Interviewer: The target is a DinB-like domain-containing protein from Bacteroidota: MKSLYDIETLAEVLDRVSQIKADTTPIWGKMNAAQMMEHCARALDFVTGKTKPPRTLLGYILGSFIKTQYFNDTPWRKNSPTSKQYLVVDDRSFLRGKDRLERLLKEFSLGGMANCTTHPSPFFGKLTAQQHGLGQYKHIDHHLKQFGV

The starting minibinder has 72 residues: QDDEEEDSRYAYMDYEDIYQIILPADDFSGLSPLERFLLDAFLELKEEDEDADDEAIEEYMEEVLAKYEASQ

Modelled complex:
């Protein structure tokens, strides 16, 4: 598993993000490019300590099980239908989301493990900074692949 | 405006991500009866309504838990 704390991994991810345009359509799933950028940025808001989301009920009860399914080398499932809603383009929201995502990626990675959140993840519960580095890479890698990069 | 800020707080890893993570799982032997009940209900919901939003799913899971507790 790659970690988003590695400088070479950060550079890879930033390059892949740079290739996405406002009108890039997903290969699977229901988000447009702007929604995906914001979705990934919100995950980084959490791990950089900007938000303290509540535990979900599923995460509270099943968190250990979910953690074991996520922190391994098995890729995520890719096959979901797309919808026509993904063809709606909002250039202004995209540029804001992309800029925000790029800044948060740099902040998380270059800020180091000492600056990582200690707040429990909504679905996983408490994670180490090392687990956050692995998990954030796996998360953004999935969504970048979703958009063909 | 405040609603937009509230919505942004809920997209940290959403229930769709979690569904994709747990869907390949094939070993449930370590789960308690409660854990099995909740997992099965979640998977059934996602199969029946793949477009359910996180708030609706969270509300449903609370109802499922209440149903389980009432049956004990």
């Amino acid at each position: 598993m790659k970690s988003l704390y590695d400088i070479e991994t950060l550079a890879e991810v930033l390059d892949r993000v740079s290739q996405i345009k406002a009108d890039t359509t997903p290969i699977w799933g229901k988000m447009n490019a702007a929604q995906m950028m914001e979705h990934c940025a919100r995950a980084l808001d959490f791990v950089t300590g900007k938000t303290k989301p509540p535990r979900t009920l599923l995460g509270y009860i099943l968190g250990s099980f979910i953690k074991t399914q996520y922190f391994n080398d098995t890729p995520w499932r890719k096959n979901s239908p797309t919808s026509k809603q993904y063809l709606v383009v909002d250039d202004r929201s995209f540029l804001r989301g992309k800029d925000r995502l790029e800044r948060l990626l740099k902040e998380f990675s270059l800020g180091g493990m000492a600056n990582c959140t200690t707040h429990p993840s909504p679905f996983f519960g408490k994670l180490t900074a090392q687990q956050h580095g692995l998990g954030q890479y796996k998360h953004i890698d999935h969504h970048l692949k979703q958009f063909g990069v | 405006q405040d609603d937009e800020e509230e919505d942004s707080r809920y997209a940290y890893m959403d229930y769709e991500d979690i569904y994709q993570i747990i869907l390949p799982a094939d070993d449930f032997s370590g789960l308690s009866p409660l854990e099995r009940f909740l997992l099965d209900a979640f998977l059934e919901l996602k199969e029946e309504d793949e477009d359910a939003d996180d708030e609706a799913i969270e509300e449903y899971m609370e109802e499922v838990l209440a149903k389980y507790e009432a049956s004990q």

What is the site like?

Designer: The target offers a hydrophobic stretch at Leu57, Leu58, Ile61, Leu62, Phe65 and Ile66, an aromatic region including Phe46, Tyr70, Trp76, Phe123 and Phe124, and a polar cluster of His39, His139 and His143. Every structure and outcome here is computed, with no binding measurements behind it. Each mutant builds on the incumbent, the best design so far.

Interviewer: Take binder Arg9 to Met, Leu31 to Ala's larger relative Met, and Leu39 to Ala. Both leucines touch target Phe65, Leu39 also meets Leu62, and Arg9 has no steady partner. What happens to binding strength?

Designer: Predicted binding falls sharply, and no reliable pose emerges. Alanine may leave a gap against the hydrophobic stretch, though the substitutions can't be separated.

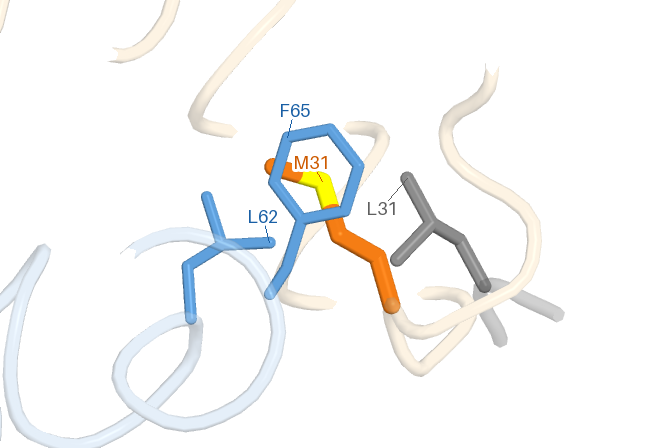
Leu31 to Met, overlaid on the starting pose near target Leu62 and Phe65, with the old side chain gray, the new orange and the target blue. These views use one predicted model apiece and draw its polar contacts as dashes; the text counts only contacts that most of the models share.

Interviewer: Try Ala11 to Gly, Tyr12 to Trp and Asp14 to Ser. In this loop, Ala11 grazes target His39, Arg42 and Ala43, Tyr12 lies on Phe46, and Asp14 on His39. Is the complex more or less stable?

Designer: More stable in the prediction, so this becomes the incumbent. Gly11 and Trp12 only brush target Ala43 and Phe46, and Ser14 barely reaches His39, so contacts don't explain the gain.

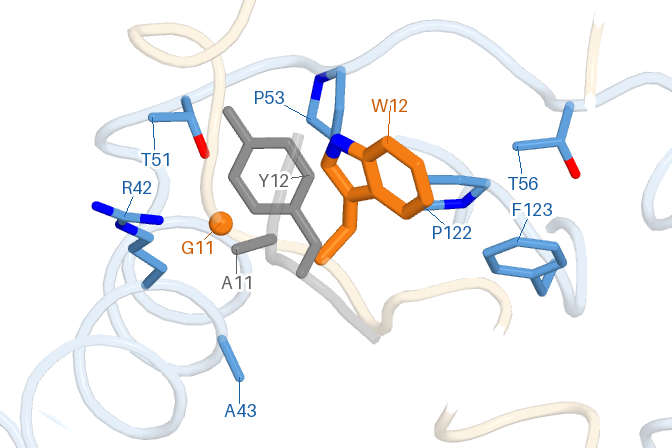
Tyr12 to Trp and Ala11 to Gly, with target Arg42, Ala43 and Phe123.

Interviewer: Consider Asp7 to Phe, Met13 to Leu and Asp17 to Glu. Asp7 is free, Met13 sits against target Tyr70, Trp76, Phe124 and His139, and Asp17 hydrogen-bonds to His39 and His143. Should we expect improvement?

Designer: Yes, and all three carry forward. Phe7 meets target Met31 and Gln35, while Leu13 keeps methionine's partners. Glu17, on the first helix, adds a hydrogen bond to target His139, probably because its longer side chain reaches further into the cluster.

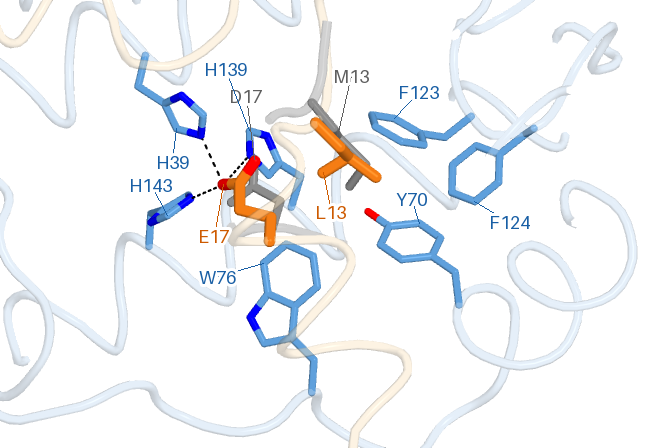
Met13 to Leu and Asp17 to Glu, with target His39, Trp76, His139 and His143.

Interviewer: How do Glu50 to Gln, Asp51 to Trp and Glu58 to Trp affect binding? Glu50 is just within reach of target Lys30, and Asp51 forms a salt bridge with it. Glu58, on the third helix, touches Thr56 and hydrogen-bonds to Leu57's backbone.

Designer: Predicted binding is far weaker, with no dependable pose. Losing the charge pairing and the backbone hydrogen bond could both contribute.

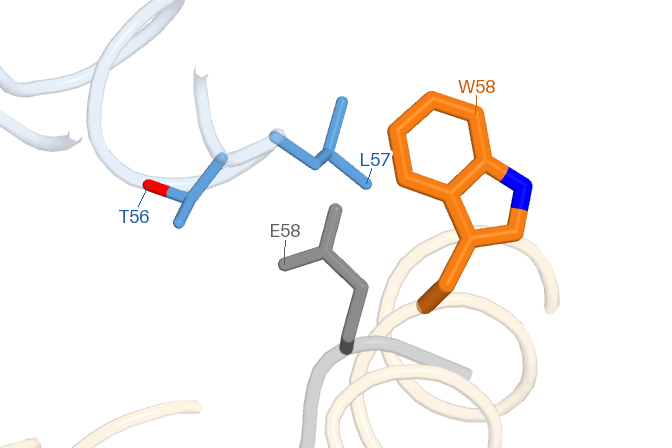
Glu58 to Trp, beside target Thr56 and Leu57.

Interviewer: What about stability with Phe7 to Trp, Glu50 to Lys and Met61 to Asp? Phe7 touches target Met31 and Gln35, Glu50 is near Lys30, and Met61 rests on Leu57.

Designer: The complex is predicted to be much less stable, and its arrangement is uncertain. Asp61 would put charge against a leucine, and Lys50 might repel target Lys30.

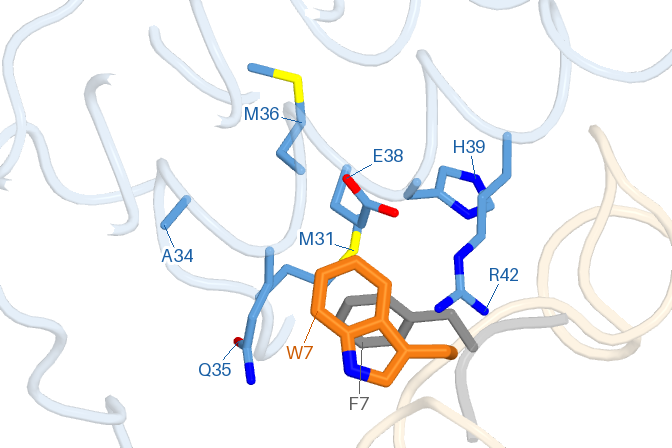
Phe7 to Trp, near target Met31, Gln35 and Arg42.

Interviewer: Would Glu4 to Met, Glu35 to Asp and Leu39 to Phe help? Glu4's backbone hydrogen-bonds to target Arg42. On the second helix, Glu35 touches target Leu62, and Leu39 touches Leu62 and Phe65.

Designer: No, expect a steep decline, without a trustworthy pose. Perhaps the shorter Asp35 brings charge against a greasy surface, or Phe39 fits poorly.

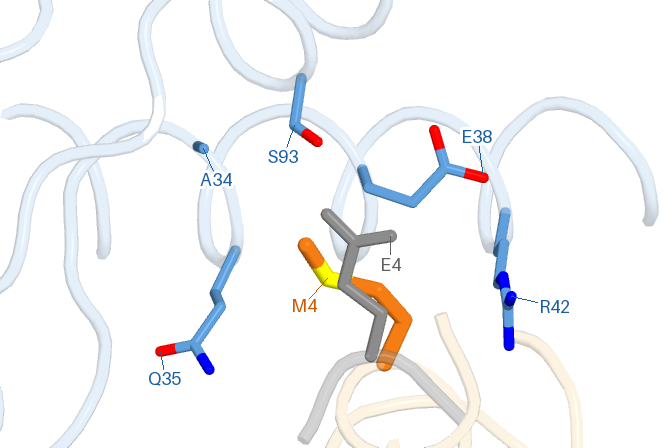
Glu4 to Met, near target Glu38 and Arg42.

Interviewer: Take Phe7 to Pro, Tyr15 to Asp and Glu58 to Arg. Phe7 lies on target Met31 and Gln35, Tyr15 on Thr56, Leu58 and Phe123, and Glu58 bonds to Leu57's backbone. What is the effect on binding?

Designer: A large predicted loss, with no clear placement. Asp15 trades a ring for a charge among hydrophobic neighbors, and arginine cannot accept a hydrogen bond as glutamate does. Either could matter.

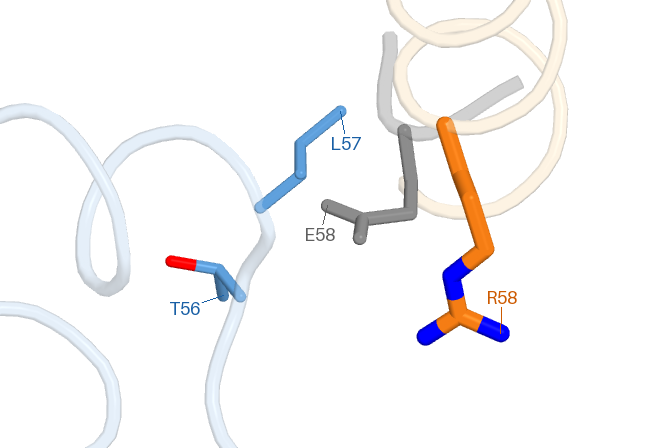
Glu58 to Arg, overlaid on the incumbent's pose beside target Thr56 and Leu57.

Interviewer: Suppose we make Asp2 to Ser, Phe7 to Asp, Tyr15 to Phe and Glu35 to Gln. Asp2 has no regular partner, and the others have the contacts just described. More stable or less?

Designer: About equally stable in the model, so the incumbent stays. Phe15 keeps tyrosine's partners, suggesting the hydroxyl is dispensable. Asp7 meets target Arg42, and Gln35 hydrogen-bonds to target Ile61's backbone.

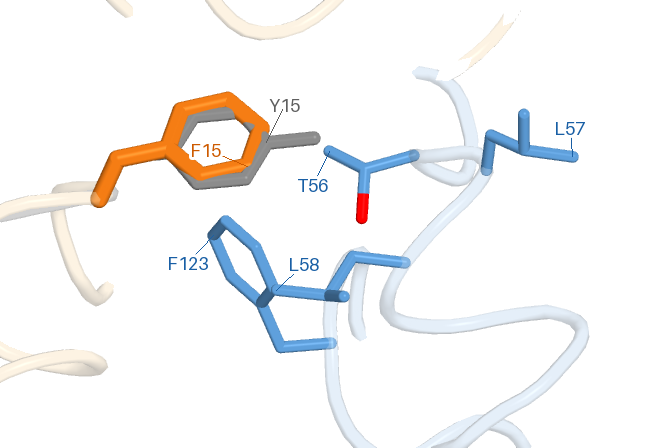
Tyr15 to Phe, with target Thr56, Leu58 and Phe123.

Interviewer: Should Asp3 to Pro, Ile18 to Val, Leu23 to Ala and Glu35 to Gln improve it? Asp3 is free, Ile18 touches target Ile66 and Phe123, Leu23 touches Arg77, and Glu35 touches Leu62.

Designer: Yes, improvement is expected, and this is the new incumbent. Val18 keeps both partners. Ala23 largely releases target Arg77, which now hydrogen-bonds to binder Gln20. Gln35 again bonds to Ile61's backbone, as an amide donor can, but it also appeared in the previous, neutral mutant, so it can't take sole credit.

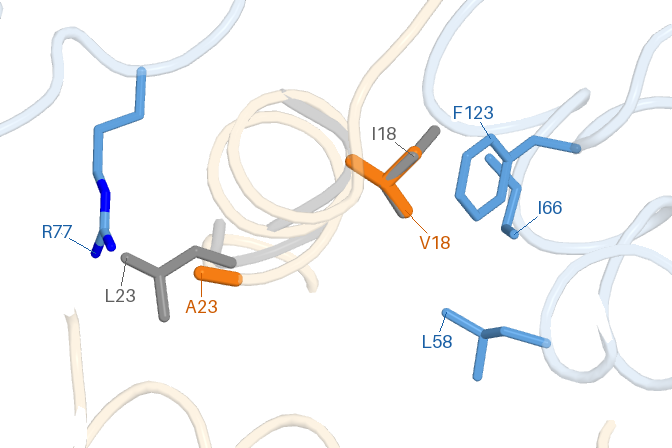
Ile18 to Val and Leu23 to Ala, with target Ile66, Arg77 and Phe123.

Interviewer: Now Trp12 to Tyr, Ile22 to Ala, Ala25 to Ser and Glu58 to Ala. In this incumbent, Trp12 nestles among target Phe46, Tyr70, Phe124 and Leu127. Ile22 covers Phe65, Ile66 and Gln69, Ala25 skims Gln69, and Glu58 bonds to Leu57. How does binding respond?

Designer: Predicted strength drops greatly. Tyr12 gains hydrogen bonds, including to target Tyr70, and Ser25 bonds to Gln69. But Ala22 hardly reaches Ile66 and Ala58 loses contact, which plausibly outweighs the new bonds.

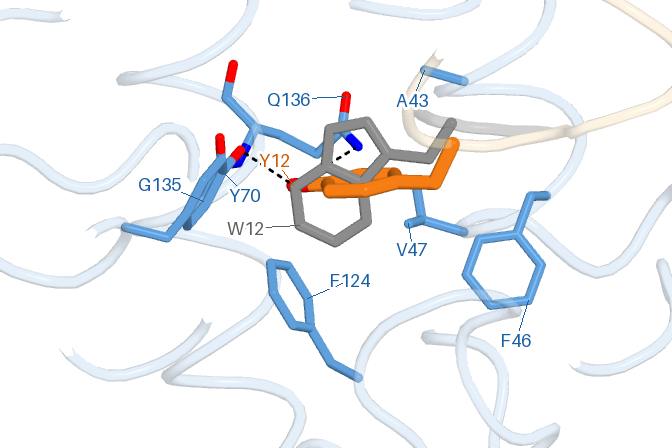
Trp12 to Tyr, with target Phe46, Tyr70, Phe124 and Gln136.

Interviewer: Would Tyr10 to Phe, Ser14 to Asp and Pro24 to Gly change stability? These loop residues touch target Thr56, Phe123 (lightly) and Arg77, respectively.

Designer: Predicted stability is about the same, and the incumbent stands. Phe10 adds contact with target Phe123, Asp14 stays marginal, and Gly24 loosens from Arg77, as does binder Gln20. Small gains and losses may cancel.

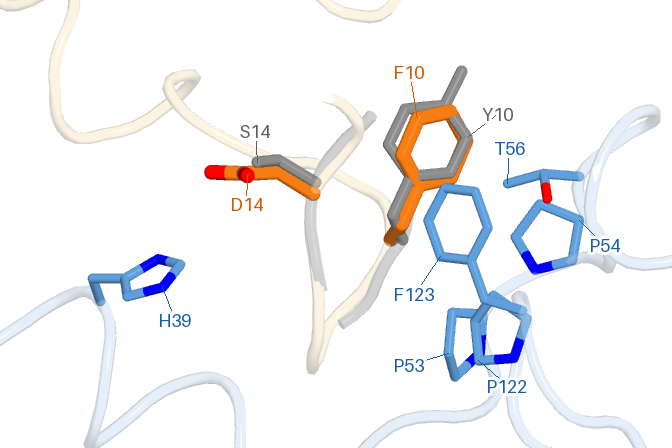
Tyr10 to Phe and Ser14 to Asp, with target His39, Thr56 and Phe123.

Interviewer: Do Gln1 to Asn, Gln35 to Ile and Leu65 to Met improve things? Gln1 is free, Gln35 bonds to target Ile61's backbone, and Leu65 leans on Leu57.

Designer: No, expect a large decline and no settled pose. Isoleucine cannot make glutamine's hydrogen bond, though Met65 may share responsibility.

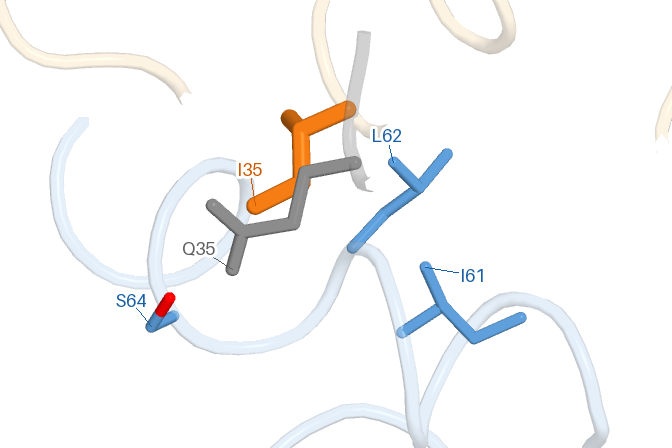
Gln35 to Ile, near target Ile61, Leu62 and Ser64.

Interviewer: What do Tyr10 to Arg, Asp51 to Tyr and Glu62 to Ile do to binding? Tyr10 touches target Thr56, Asp51 pairs with Lys30, and Glu62 touches Leu57.

Designer: Predicted strength is essentially unaffected, so none is kept. Arg10 loses contact and Ile62 just brushes target Leu57. Tyr51 hydrogen-bonds to Lys30 and lies against it, suggesting the salt bridge is replaceable.

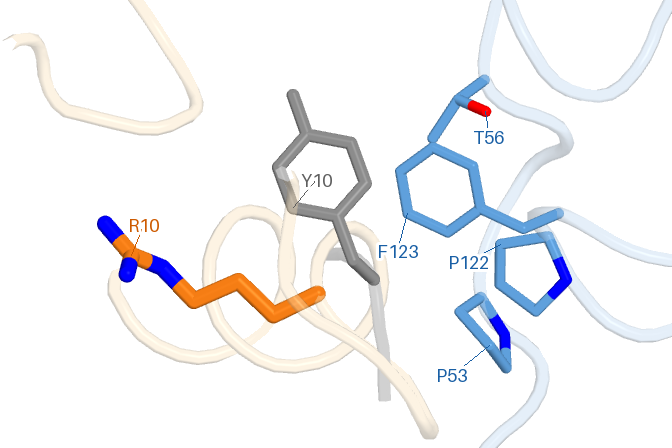
Tyr10 to Arg, near target Pro53, Thr56 and Phe123.

Interviewer: Try Asp27 to Glu, Phe28 to Leu and Leu31 to Phe, in the loop before the second helix. Asp27 grazes target Phe65, Phe28 rests on it, and Leu31 touches it and Leu62. More or less stable?

Designer: Less stable, by prediction. Phe31 keeps leucine's partners, but Glu27 and Leu28 lose the target. A ring at 31 apparently doesn't make up for losing the one at 28.

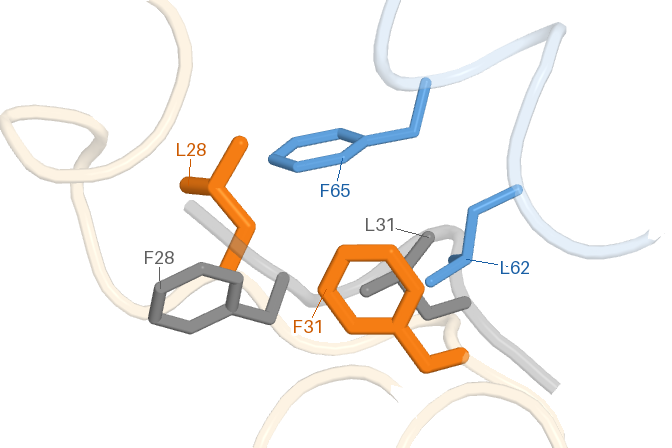
Leu31 to Phe and Phe28 to Leu, with target Leu62 and Phe65.

Interviewer: Should we expect gains from Leu13 to Lys, Glu17 to Gln and Met61 to Phe? Leu13 touches target Trp76 and Phe124, Glu17 bonds to the histidines, and Met61 touches Leu57.

Designer: No, the prediction is far worse and leaves the pose unresolved. Lys13 would bury charge among aromatics, and Gln17 may suit the histidines less than a carboxylate does.

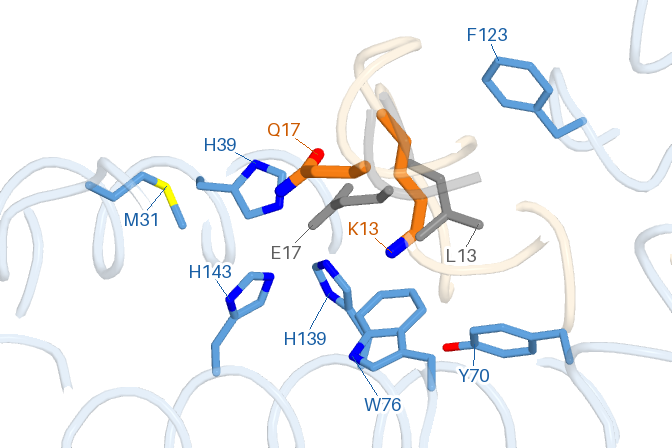
Leu13 to Lys and Glu17 to Gln, overlaid on the incumbent's pose near target His39, Trp76, His139 and His143.

Interviewer: What is the impact of Arg9 to Val, Val18 to Ser and Leu39 to Tyr? Arg9 skims target Pro53 and Pro54, Val18 touches Ile66 and Phe123, and Leu39 touches Phe65.

Designer: Computed binding weakens greatly. Val9 remains peripheral and Tyr39 still meets target Phe65, but Ser18 loses Ile66. A small polar group probably serves that hydrophobic spot badly.

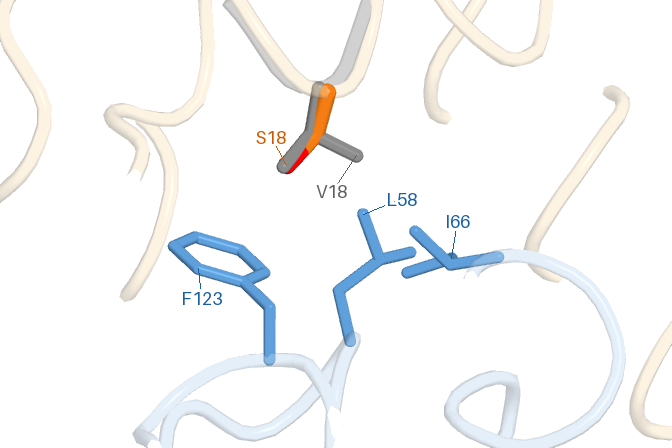
Val18 to Ser, with target Leu58, Ile66 and Phe123.

Interviewer: How stable is the complex with Trp12 to Val, Gln35 to Ile, Phe42 to Met and Leu65 to Arg? Trp12 sits among target aromatics, Gln35 bonds to Ile61, Phe42 touches Leu58, and Leu65 touches Leu57.

Designer: Much less stable in the prediction, with no convincing pose. Valine is probably too small for tryptophan's space, but the other substitutions also disturb contacts.

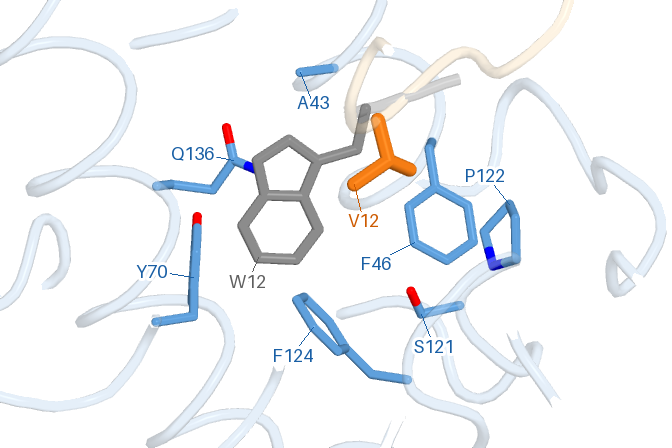
Trp12 to Val, with target Phe46, Tyr70 and Phe124.

Interviewer: Would Arg9 to Ala, Gln20 to Asn and Ile22 to Asp improve it? Arg9 is near target Pro53, Gln20 bonds to Arg77, and Ile22 covers Phe65 and Ile66.

Designer: No, expect a severe decline and an uncertain pose. Asp22 would press charge onto hydrophobic side chains, and Asn20 may fall short of Arg77.

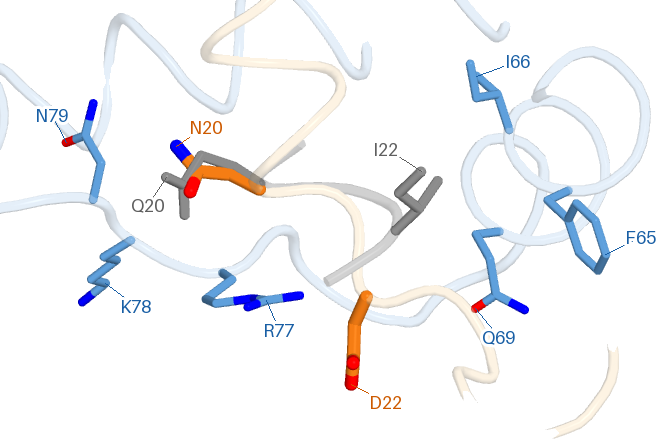
Gln20 to Asn and Ile22 to Asp, with target Phe65, Ile66 and Arg77.

Interviewer: Which design comes out best?

Designer: The incumbent that gained Pro3, Val18, Ala23 and Gln35, on top of Phe7, Gly11, Trp12, Leu13, Ser14 and Glu17. It is predicted to bind far better than the start, with a confidently modelled interface: QDPEEEFSRYGWLSYEEVYQIIAPADDFSGLSPLQRFLLDAFLELKEEDEDADDEAIEEYMEEVLAKYEASQ

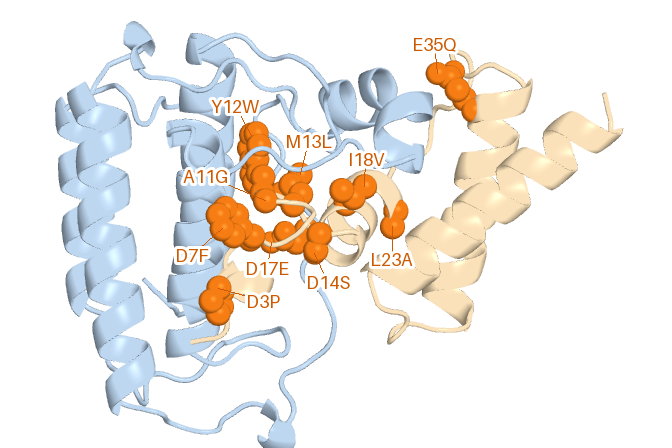
The final complex, with the target pale blue, the binder pale orange and the changed side chains as orange spheres.

Interviewer: What does this target want from a binder?

Designer: Substitutions came in groups, so individual roles are inferred. The predictions favor a large aromatic at binder position 12, a hydrophobic residue at 13 and a ring at 15, against the target's aromatic region. They favor branched hydrophobics at 18 and 22, and Phe28, Leu31, Leu39, Met61 and Leu65 along its hydrophobic stretch.

The favored polar contacts are Glu17 with the target histidines, Gln20 with target Arg77, and Gln35 and Glu58 with the backbones of target Ile61 and Leu57. Binder positions 7, 10, 14, 51 and 62 look more tolerant. The predictions argue against charge at 13, 15, 22 or 61, small side chains at 12, 22 or 39, and giving up Glu58 or Gln35's hydrogen bond.